The starting design is an 83-residue helical minibinder that sits with its second and third helices against an SCP2 domain-containing protein from Actinomycetota. All structures and binding effects described here come from computation, and none has been measured in a laboratory.

Starting design: SEEEEEEEEMERAIRIILRALRRERLGEPPPEEDEEEAEAILRYLRRLSLEQFNRFMRRLQREVPRMIEEDERRLRRRRRRRQ

Target: MVKKIKYLSDEWIEKLNSVAQSHKGLSEATNDIELVIEYRVIGETIIAWQIKINKGDIDISFRGDSEPDVWFETNLSTAVSLFEGKINPLTAIIEGTMDIGGDPRKLLEKSIVFEQLDNLFETIRPVTGINVR

Co-folded model of the target and the binder:
């Protein structure tokens, strides 16, 4: 029996952070980048978490006091779809299923970063359990 | 005027993006000029203020559903003619 980690739980964020810190592709893609990306999942409560990039060093945590450079906001269904790789963030923004704020210009020419983020999510997906209700 | 030139540039960028999205939706290969068009779009976007960028994004978000609806209407017409 495969024990799964609940999506967006404390354990899930800790596992994602651990995988991200050893992810060479993401480290290489972000070597020259300082950027705080925030994800907001809106449901009965709001869950906000961040990917903090400091020149190849990656830290993933729930939102504390750090102001994001760019933030994304979705409902849970869309967040699950993004996580499962069924839609990508750029397409979701263009089609209006994801809101974006902060300074989106900071994401220009960052397609490789998002490819590596997709790879990261792919890595943790098999151990992630979705609790959609 | 400066406002007219900005609007024309935005309309051109939107058209290029909509064509690319349509090609992707239809499974068509990118054209040979795709790299030049992508470079032109990036050059345009880099020049925008945050307010202009947000306006561009809102405009794009309105235009994509309209494009999809138009394409679906044309496909329905083509199927009827084949019958």
């Amino acid at each position: 029996m495969v024990k799964k980690i609940k999506y967006l739980s404390d354990e899930w964020i800790e596992k994602l952070n651990s995988v991200a810190q050893s992810h060479k592709g993401l480290s290489e893609a972000t070597n020259d980048i300082e950027l705080v990306i925030e994800y907001r999942v809106i449901g009965e409560t709001i869950i906000a978490w961040q990917i903090k990039i400091n020149k190849g060093d990656i830290d993933i945590s729930f939102r504390g006091d750090s102001e994001p450079d760019v933030w994304f906001e979705t409902n849970l269904s869309t967040a699950v779809s993004l996580f499962e790789g069924k839609i990508n963030p750029l397409t979701a923004i263009i089609e209006g299923t994801m809101d974006i704020g902060g300074d989106p210009r900071k994401l220009l020419e960052k397609s490789i970063v998002f490819e590596q983020l997709d790879n990261l999510f792919e890595t943790i997906r098999p151990v992630t359990g979705i609790n959609v209700r | 005027s400066e406002e007219e030139e900005e609007e024309e540039e935005m309309e051109r960028a939107i058209r290029i993006i909509l064509r690319a999205l349509r090609r992707e939706r239809l499974g068509e290969p990118p054209p040979e000029e795709d790299e030049e068009e992508a470079e032109a779009i990036l050059r345009y976007l880099r020049r925008l203020s945050l307010e202009q960028f947000n306006r561009f994004m809102r405009r794009l978000q309105r235009e994509v559903p309209r494009m999809i609806e138009e394409d679906e209407r044309r496909l329905r017409r083509r199927r009827r003619r084949r019958q």

On helix 2, binder L42 and L45 rest against target E109 and L108, respectively, and binder R46 forms a salt bridge with that glutamate. In the following loop, binder L48 makes a backbone hydrogen bond to target R105. Helix 3 sets L50 against target D103 and F53 against target P104, R105 and L108. Farther along, binder L60, Q61 and V64 gather around target I94, and Q61 also hydrogen-bonds to the backbone of target I93. Each mutant is built from, and compared with, the best design so far, called the incumbent. All swaps are in the binder.

V64->A gives a predicted gain. In helix 3, the valine leans on target I94, which the alanine only grazes. Meanwhile helix 1 picks up contacts, with binder L21 against target L90 and binder E24 hydrogen-bonded to target N88. The smaller side chain may let the binder settle so that this helix reaches the target. The mutant becomes the incumbent.

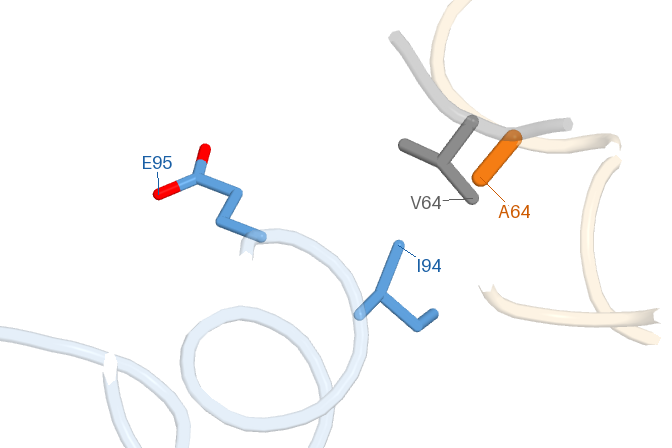
V64->A beside target I94 and E95, with the old side chain gray, the new one orange and target residues blue. Each close-up shows one of several predicted models, with close polar atoms joined by dashes; the text follows the consensus of the predictions, so the two can differ.

Together, L45->I and L50->I are far inferior by the score. The leucines touch target L108 and D103, respectively, whereas the mutant cannot be placed reliably on the target. Isoleucine is just as large but branches next to the backbone, which may suit these helical sites poorly. Either swap could be responsible, and neither is kept.

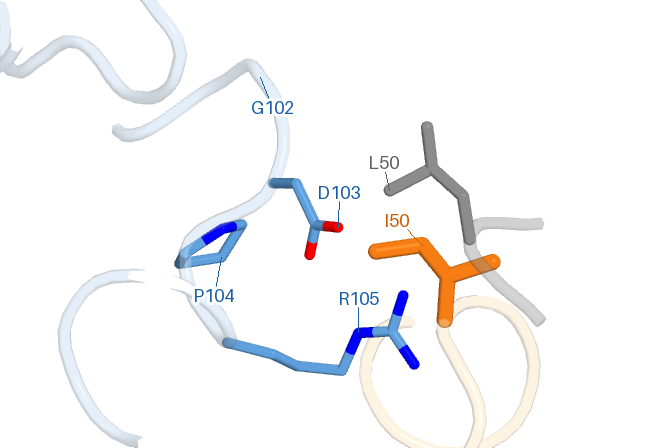
L50->I with target G102, D103, P104 and R105.

The swap M57->K, in helix 3, brings a predicted loss. Methionine only brushes target I93, while lysine lies against it, forms a salt bridge with target D99 and hydrogen-bonds to the backbone of target I100. However, binder R46 trades its salt bridge with target E109 for a hydrogen bond to the backbone of target L108. That trade, or the cost of partly burying a charge, may outweigh the new contacts. M57 stays.

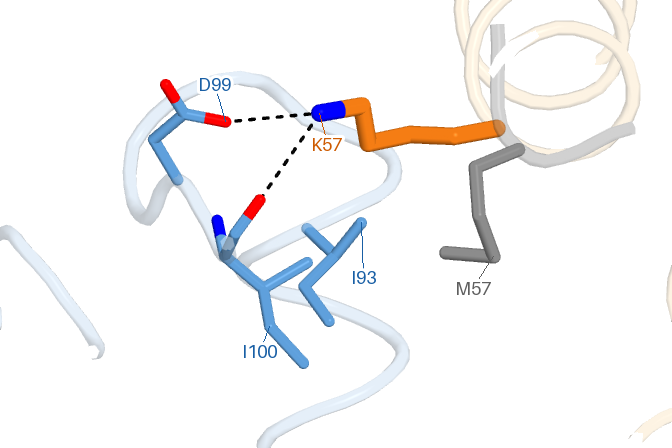
M57->K with target I93, D99 and I100.

A mutant combining R46->N, L50->I and Q61->L shows a large predicted loss. No dependable bound arrangement emerges. Asparagine lacks the charge that pairs R46 with target E109, and a leucine side chain cannot replace the hydrogen bond from Q61 to target I93. The residue facing target D103 also changes shape, so the blame cannot be assigned to any one swap.

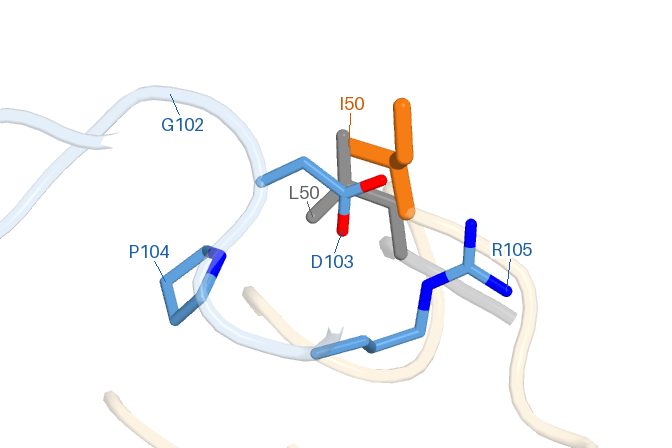
The L50->I swap of this mutant, near target G102 through R105.

On its own, L50->M is far inferior by the score. The leucine sits against target D103 at the start of helix 3, and with methionine the binder's placement becomes uncertain. Hydrophobic character alone is apparently insufficient here, and leucine's particular branched shape may be what fits.

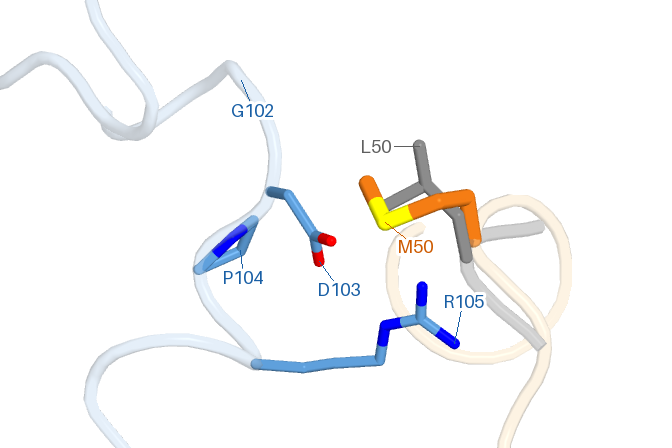
L50->M alongside target G102, D103, P104 and R105.

With E24->Y, the result is a large predicted loss. In the incumbent this helix 1 glutamate hydrogen-bonds to target N88, while the mutant yields no trustworthy complex to inspect. A carboxylate is a good partner for an asparagine amide, and a bulky ring may be unable to reproduce that geometry. The glutamate is retained.

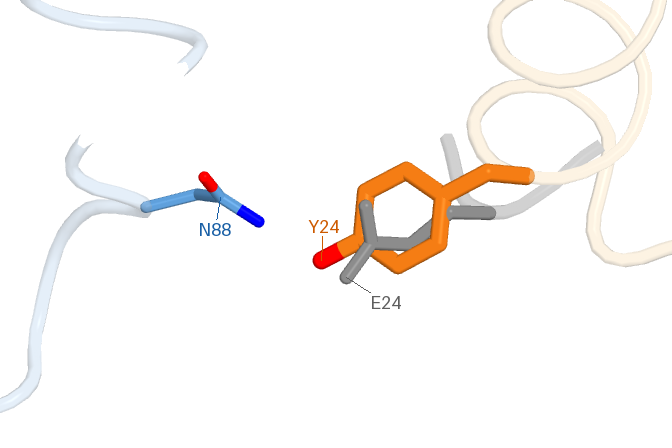
E24->Y near target N88, with the mutant laid onto the incumbent's pose.

Pairing N54->Y with R59->S makes a mutant that is superior by the score. Both lie in helix 3. The asparagine has no lasting contact, but tyrosine reaches the backbone of target G102 with a hydrogen bond and rests on target P104, and binder M57 now meets target I100. Position 59 stays out of steady contact either way. Aromatic rings pack well against proline, which makes the tyrosine a plausible contributor, though this pair does not separate the two effects. Both swaps are carried forward.

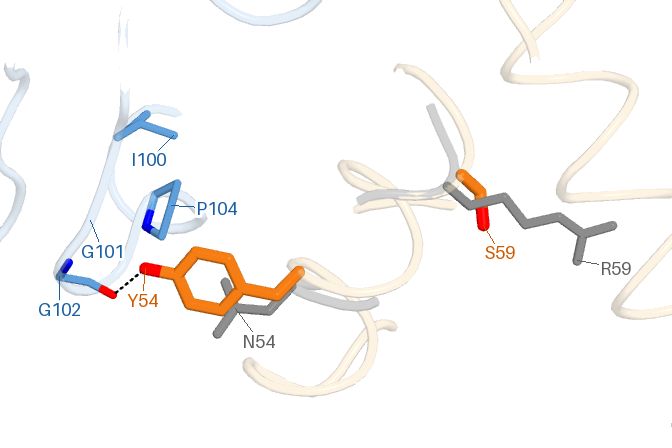
N54->Y and R59->S with target I100, G101, G102 and P104.

R46->L, E51->D and F53->W add up to a predicted loss. Leucine at 46 touches target L108 and E109 but gives up the salt bridge. Tryptophan keeps the phenylalanine's partners, target P104, R105 and L108, and neither residue at 51 engages the target. Nearby, binder Y54 slips off target P104 and binder M57 off target I100. The missing charge or crowding by the larger ring could explain the result, and the incumbent stands.

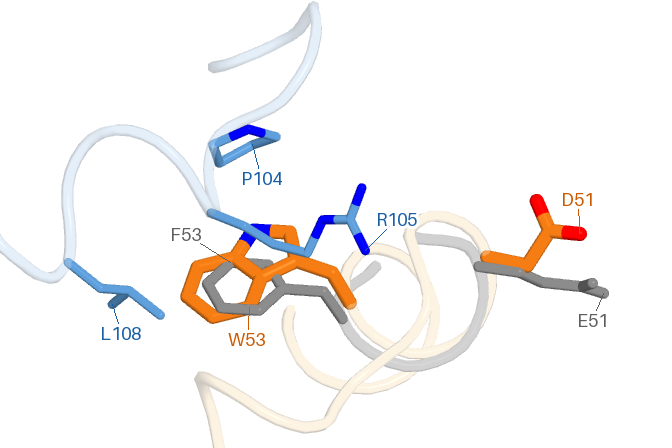
F53->W and E51->D with target P104, R105 and L108.

The mutant carrying R46->W, Y54->F and Q61->M is far inferior by the score. Its position on the target is unresolved. Each swap removes a polar group that the incumbent uses, for the salt bridge to target E109 and the hydrogen bonds to the backbones of target G102 and I93, respectively. Nonpolar bulk seems a poor substitute for these taken together, though the separate costs are unknown.

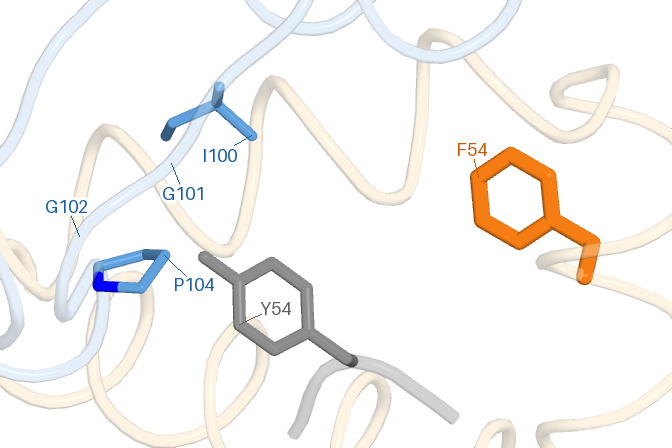
Y54->F near target I100, G101, G102 and P104, with the mutant overlaid on the incumbent's pose.

For L50->V with Y54->I, there is a large predicted loss. The incumbent's leucine contacts target D103 and its tyrosine contacts target G102 and P104, but the mutant has no convincing docked model. Both replacements have less reach and branch close to the backbone, which could spoil the fit of helix 3 along this stretch. Neither is adopted.

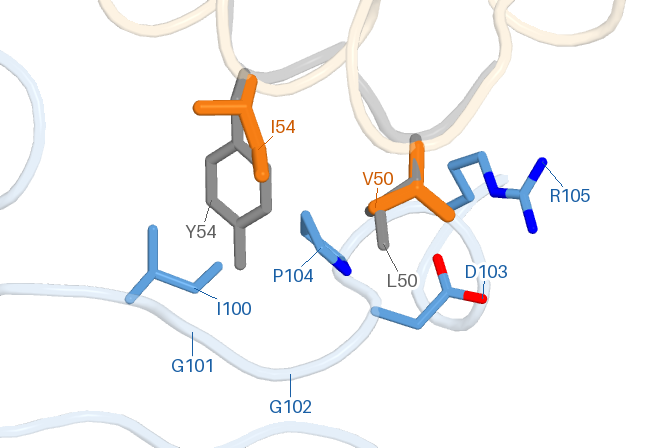
L50->V and Y54->I with target I100 through R105.

The combination of I16->L, D34->A and R62->E produces a predicted gain. These positions, in helices 1, 2 and 3 respectively, have no persistent target contact before or after, and binder M57 loses its contact with target I100. The contacts therefore do not explain the result. Leucine and alanine generally favor helices more than the residues they replace, so an effect on the binder's own fold is possible. All three swaps join the incumbent.

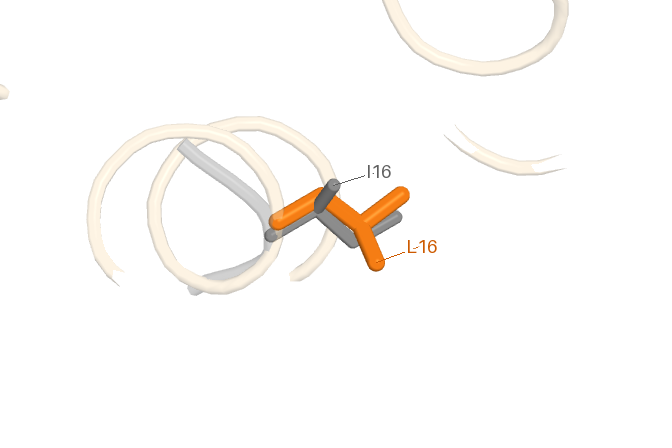
I16->L, with no target residue near enough to be drawn.

Y54->L plus Q61->R is inferior by the score. Leucine still touches target P104, but lacks the tyrosine's hydrogen bond to target G102 and the contact with target G101 seen in this incumbent. Arginine preserves the glutamine's contacts with target I93 and I94, adding a hydrogen bond to the backbone of target M98 and a salt bridge with target D99. Binder L21 also reaches target N88. These additions may fail to make up for the tyrosine, or the arginine may carry a cost of its own.

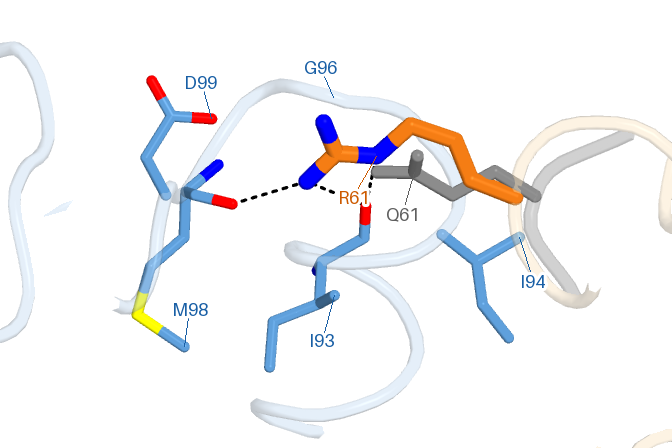
Q61->R with target I93, I94, G96, M98 and D99.

Making Y54->N and M57->F together leads to a large predicted loss. The asparagine holds none of the tyrosine's contacts with target G101, G102 and P104. Phenylalanine lies against target I100 and P104, whereas the methionine rests on target I93, and binder E24 gains packing against target N88. A ring supplied from position 57 does not appear to stand in for the one at 54, and may itself do harm.

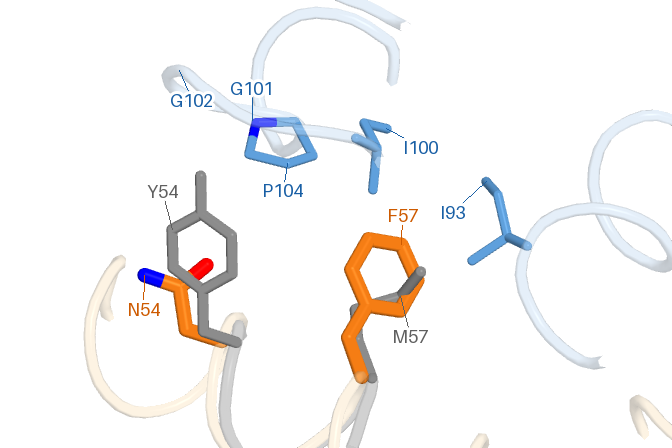
M57->F and Y54->N with target I93, I100, G101, G102 and P104.

The double swap F53->R and Q61->D is far inferior by the score. The binder finds no well-defined seat. Arginine brings a charge to where phenylalanine nestles among target P104, R105 and L108. Aspartate is shorter than glutamine and cannot donate a hydrogen bond to the backbone of target I93, and its charge is a poor match for target I94. Either change could upset the interface.

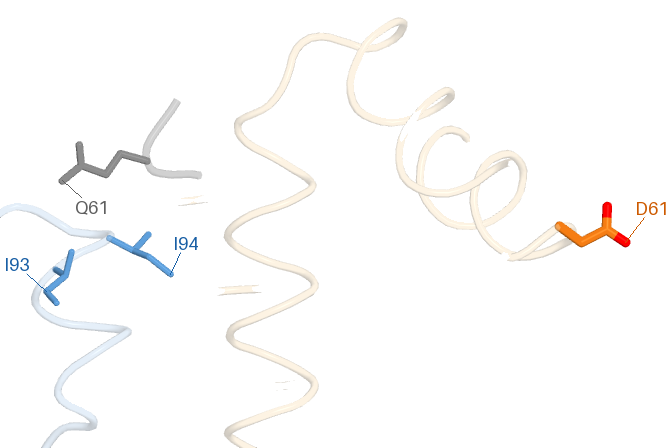
Q61->D near target I93 and I94, with the mutant placed in the incumbent's pose.

Y54->G, Q61->R and P65->R jointly give a predicted loss. Glycine drops the tyrosine's contacts, arginine at 61 again adds bonds to target M98 and D99, and position 65 has no stable partner before or after. Binder R25 gains a salt bridge with target E95 and binder I68 packs against that glutamate, while binder L21 leaves target L90. Once more, new polar contacts are not enough to displace the incumbent.

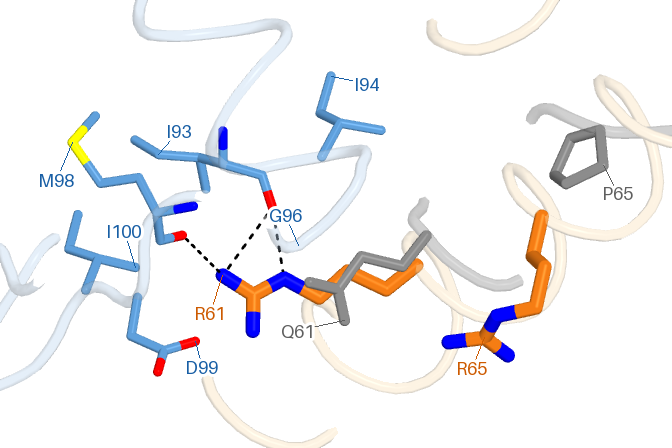
Q61->R and P65->R with target I93, I94, G96, M98, D99 and I100.

Y54->G alone is inferior by the score. The contacts with target G101, G102 and P104 vanish, although binder L21 picks up target N88. This mutant isolates position 54 and supports a contribution from the tyrosine. Some of the cost may also come from glycine's tendency to loosen a helix.

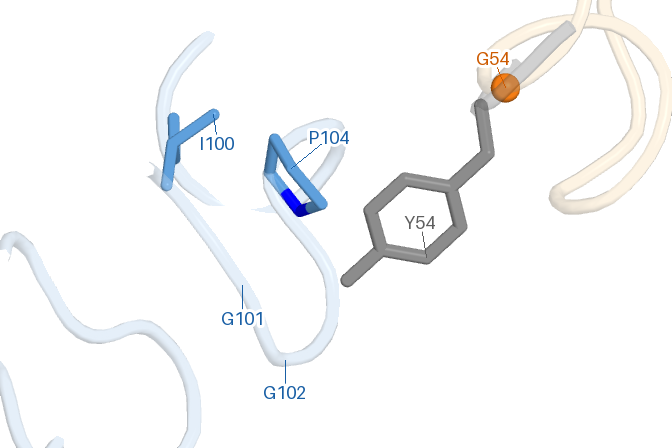
Y54->G with target I100, G101, G102 and P104.

I17->L with S49->D leaves the prediction essentially unchanged. In helix 1, leucine settles against target L90, which the isoleucine only skims. In the loop, aspartate stays at the fringe of target R105, as serine does, and forms no salt bridge despite its complementary charge. With no clear benefit from the pair, the incumbent remains.

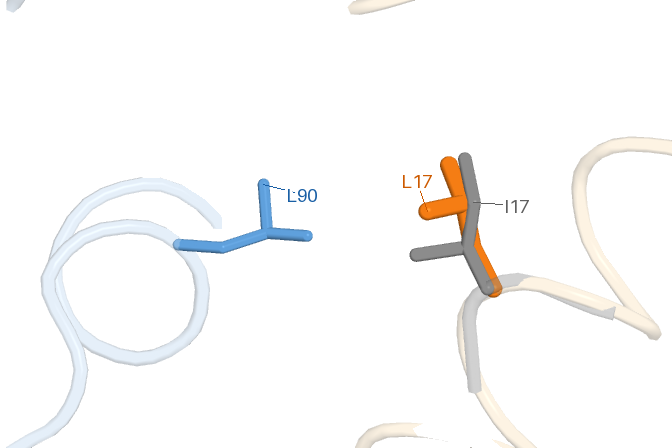
I17->L beside target L90.

The best design overall carries I16->L, D34->A, N54->Y, R59->S, R62->E and V64->A. It shows a large predicted gain over the starting design, and its interface is modelled with confidence.

Final design: SEEEEEEEEMERAIRLILRALRRERLGEPPPEEAEEEAEAILRYLRRLSLEQFYRFMRSLQEEAPRMIEEDERRLRRRRRRRQ

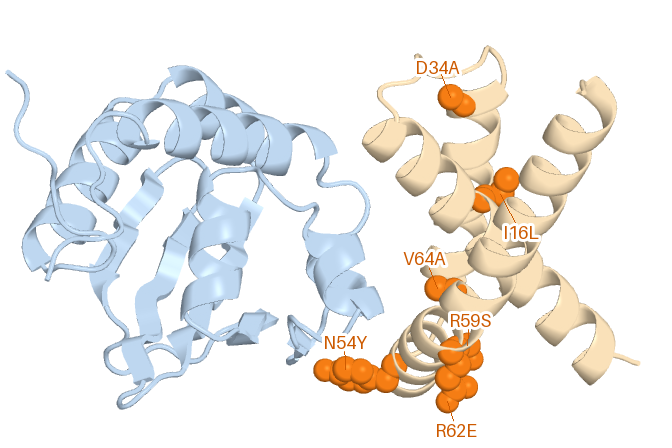
The whole final complex, with the target pale blue, the binder pale orange and the side chains that differ from the start as orange spheres.

Against this target, the predictions favor a binder whose helix 3 combines well-fitted nonpolar side chains with hydrogen bonds to the target's backbone. That means leucine at 50 against target D103, phenylalanine at 53 among target P104, R105 and L108, and tyrosine at 54 to cover target G101 and P104 while bonding to G102. Binder M57, L60 and Q61 cover target I93 and I94, with the glutamine supplying another hydrogen bond, and a small alanine is preferred to valine at 64. Helix 1 supports this with L21 on target L90 and a hydrogen-bonding glutamate at 24 for target N88. From helix 2 and its loop, binder L42, L45 and L48 hold target E109, L108 and R105, and a positive R46 pairs with target E109.

Single swaps give the clearest evidence, at binder positions 24, 50, 54, 57 and 64, while the preferences at 45, 46, 53 and 61 rest on combined swaps. The predictions argue against replacing L50 even with a similar hydrophobic residue, removing the ring at 54, putting tyrosine at 24 or lysine at 57, and exchanging several polar anchors for nonpolar ones. A salt bridge to target D99 is not in itself a sign of progress, since every mutant that forms one shows a predicted loss.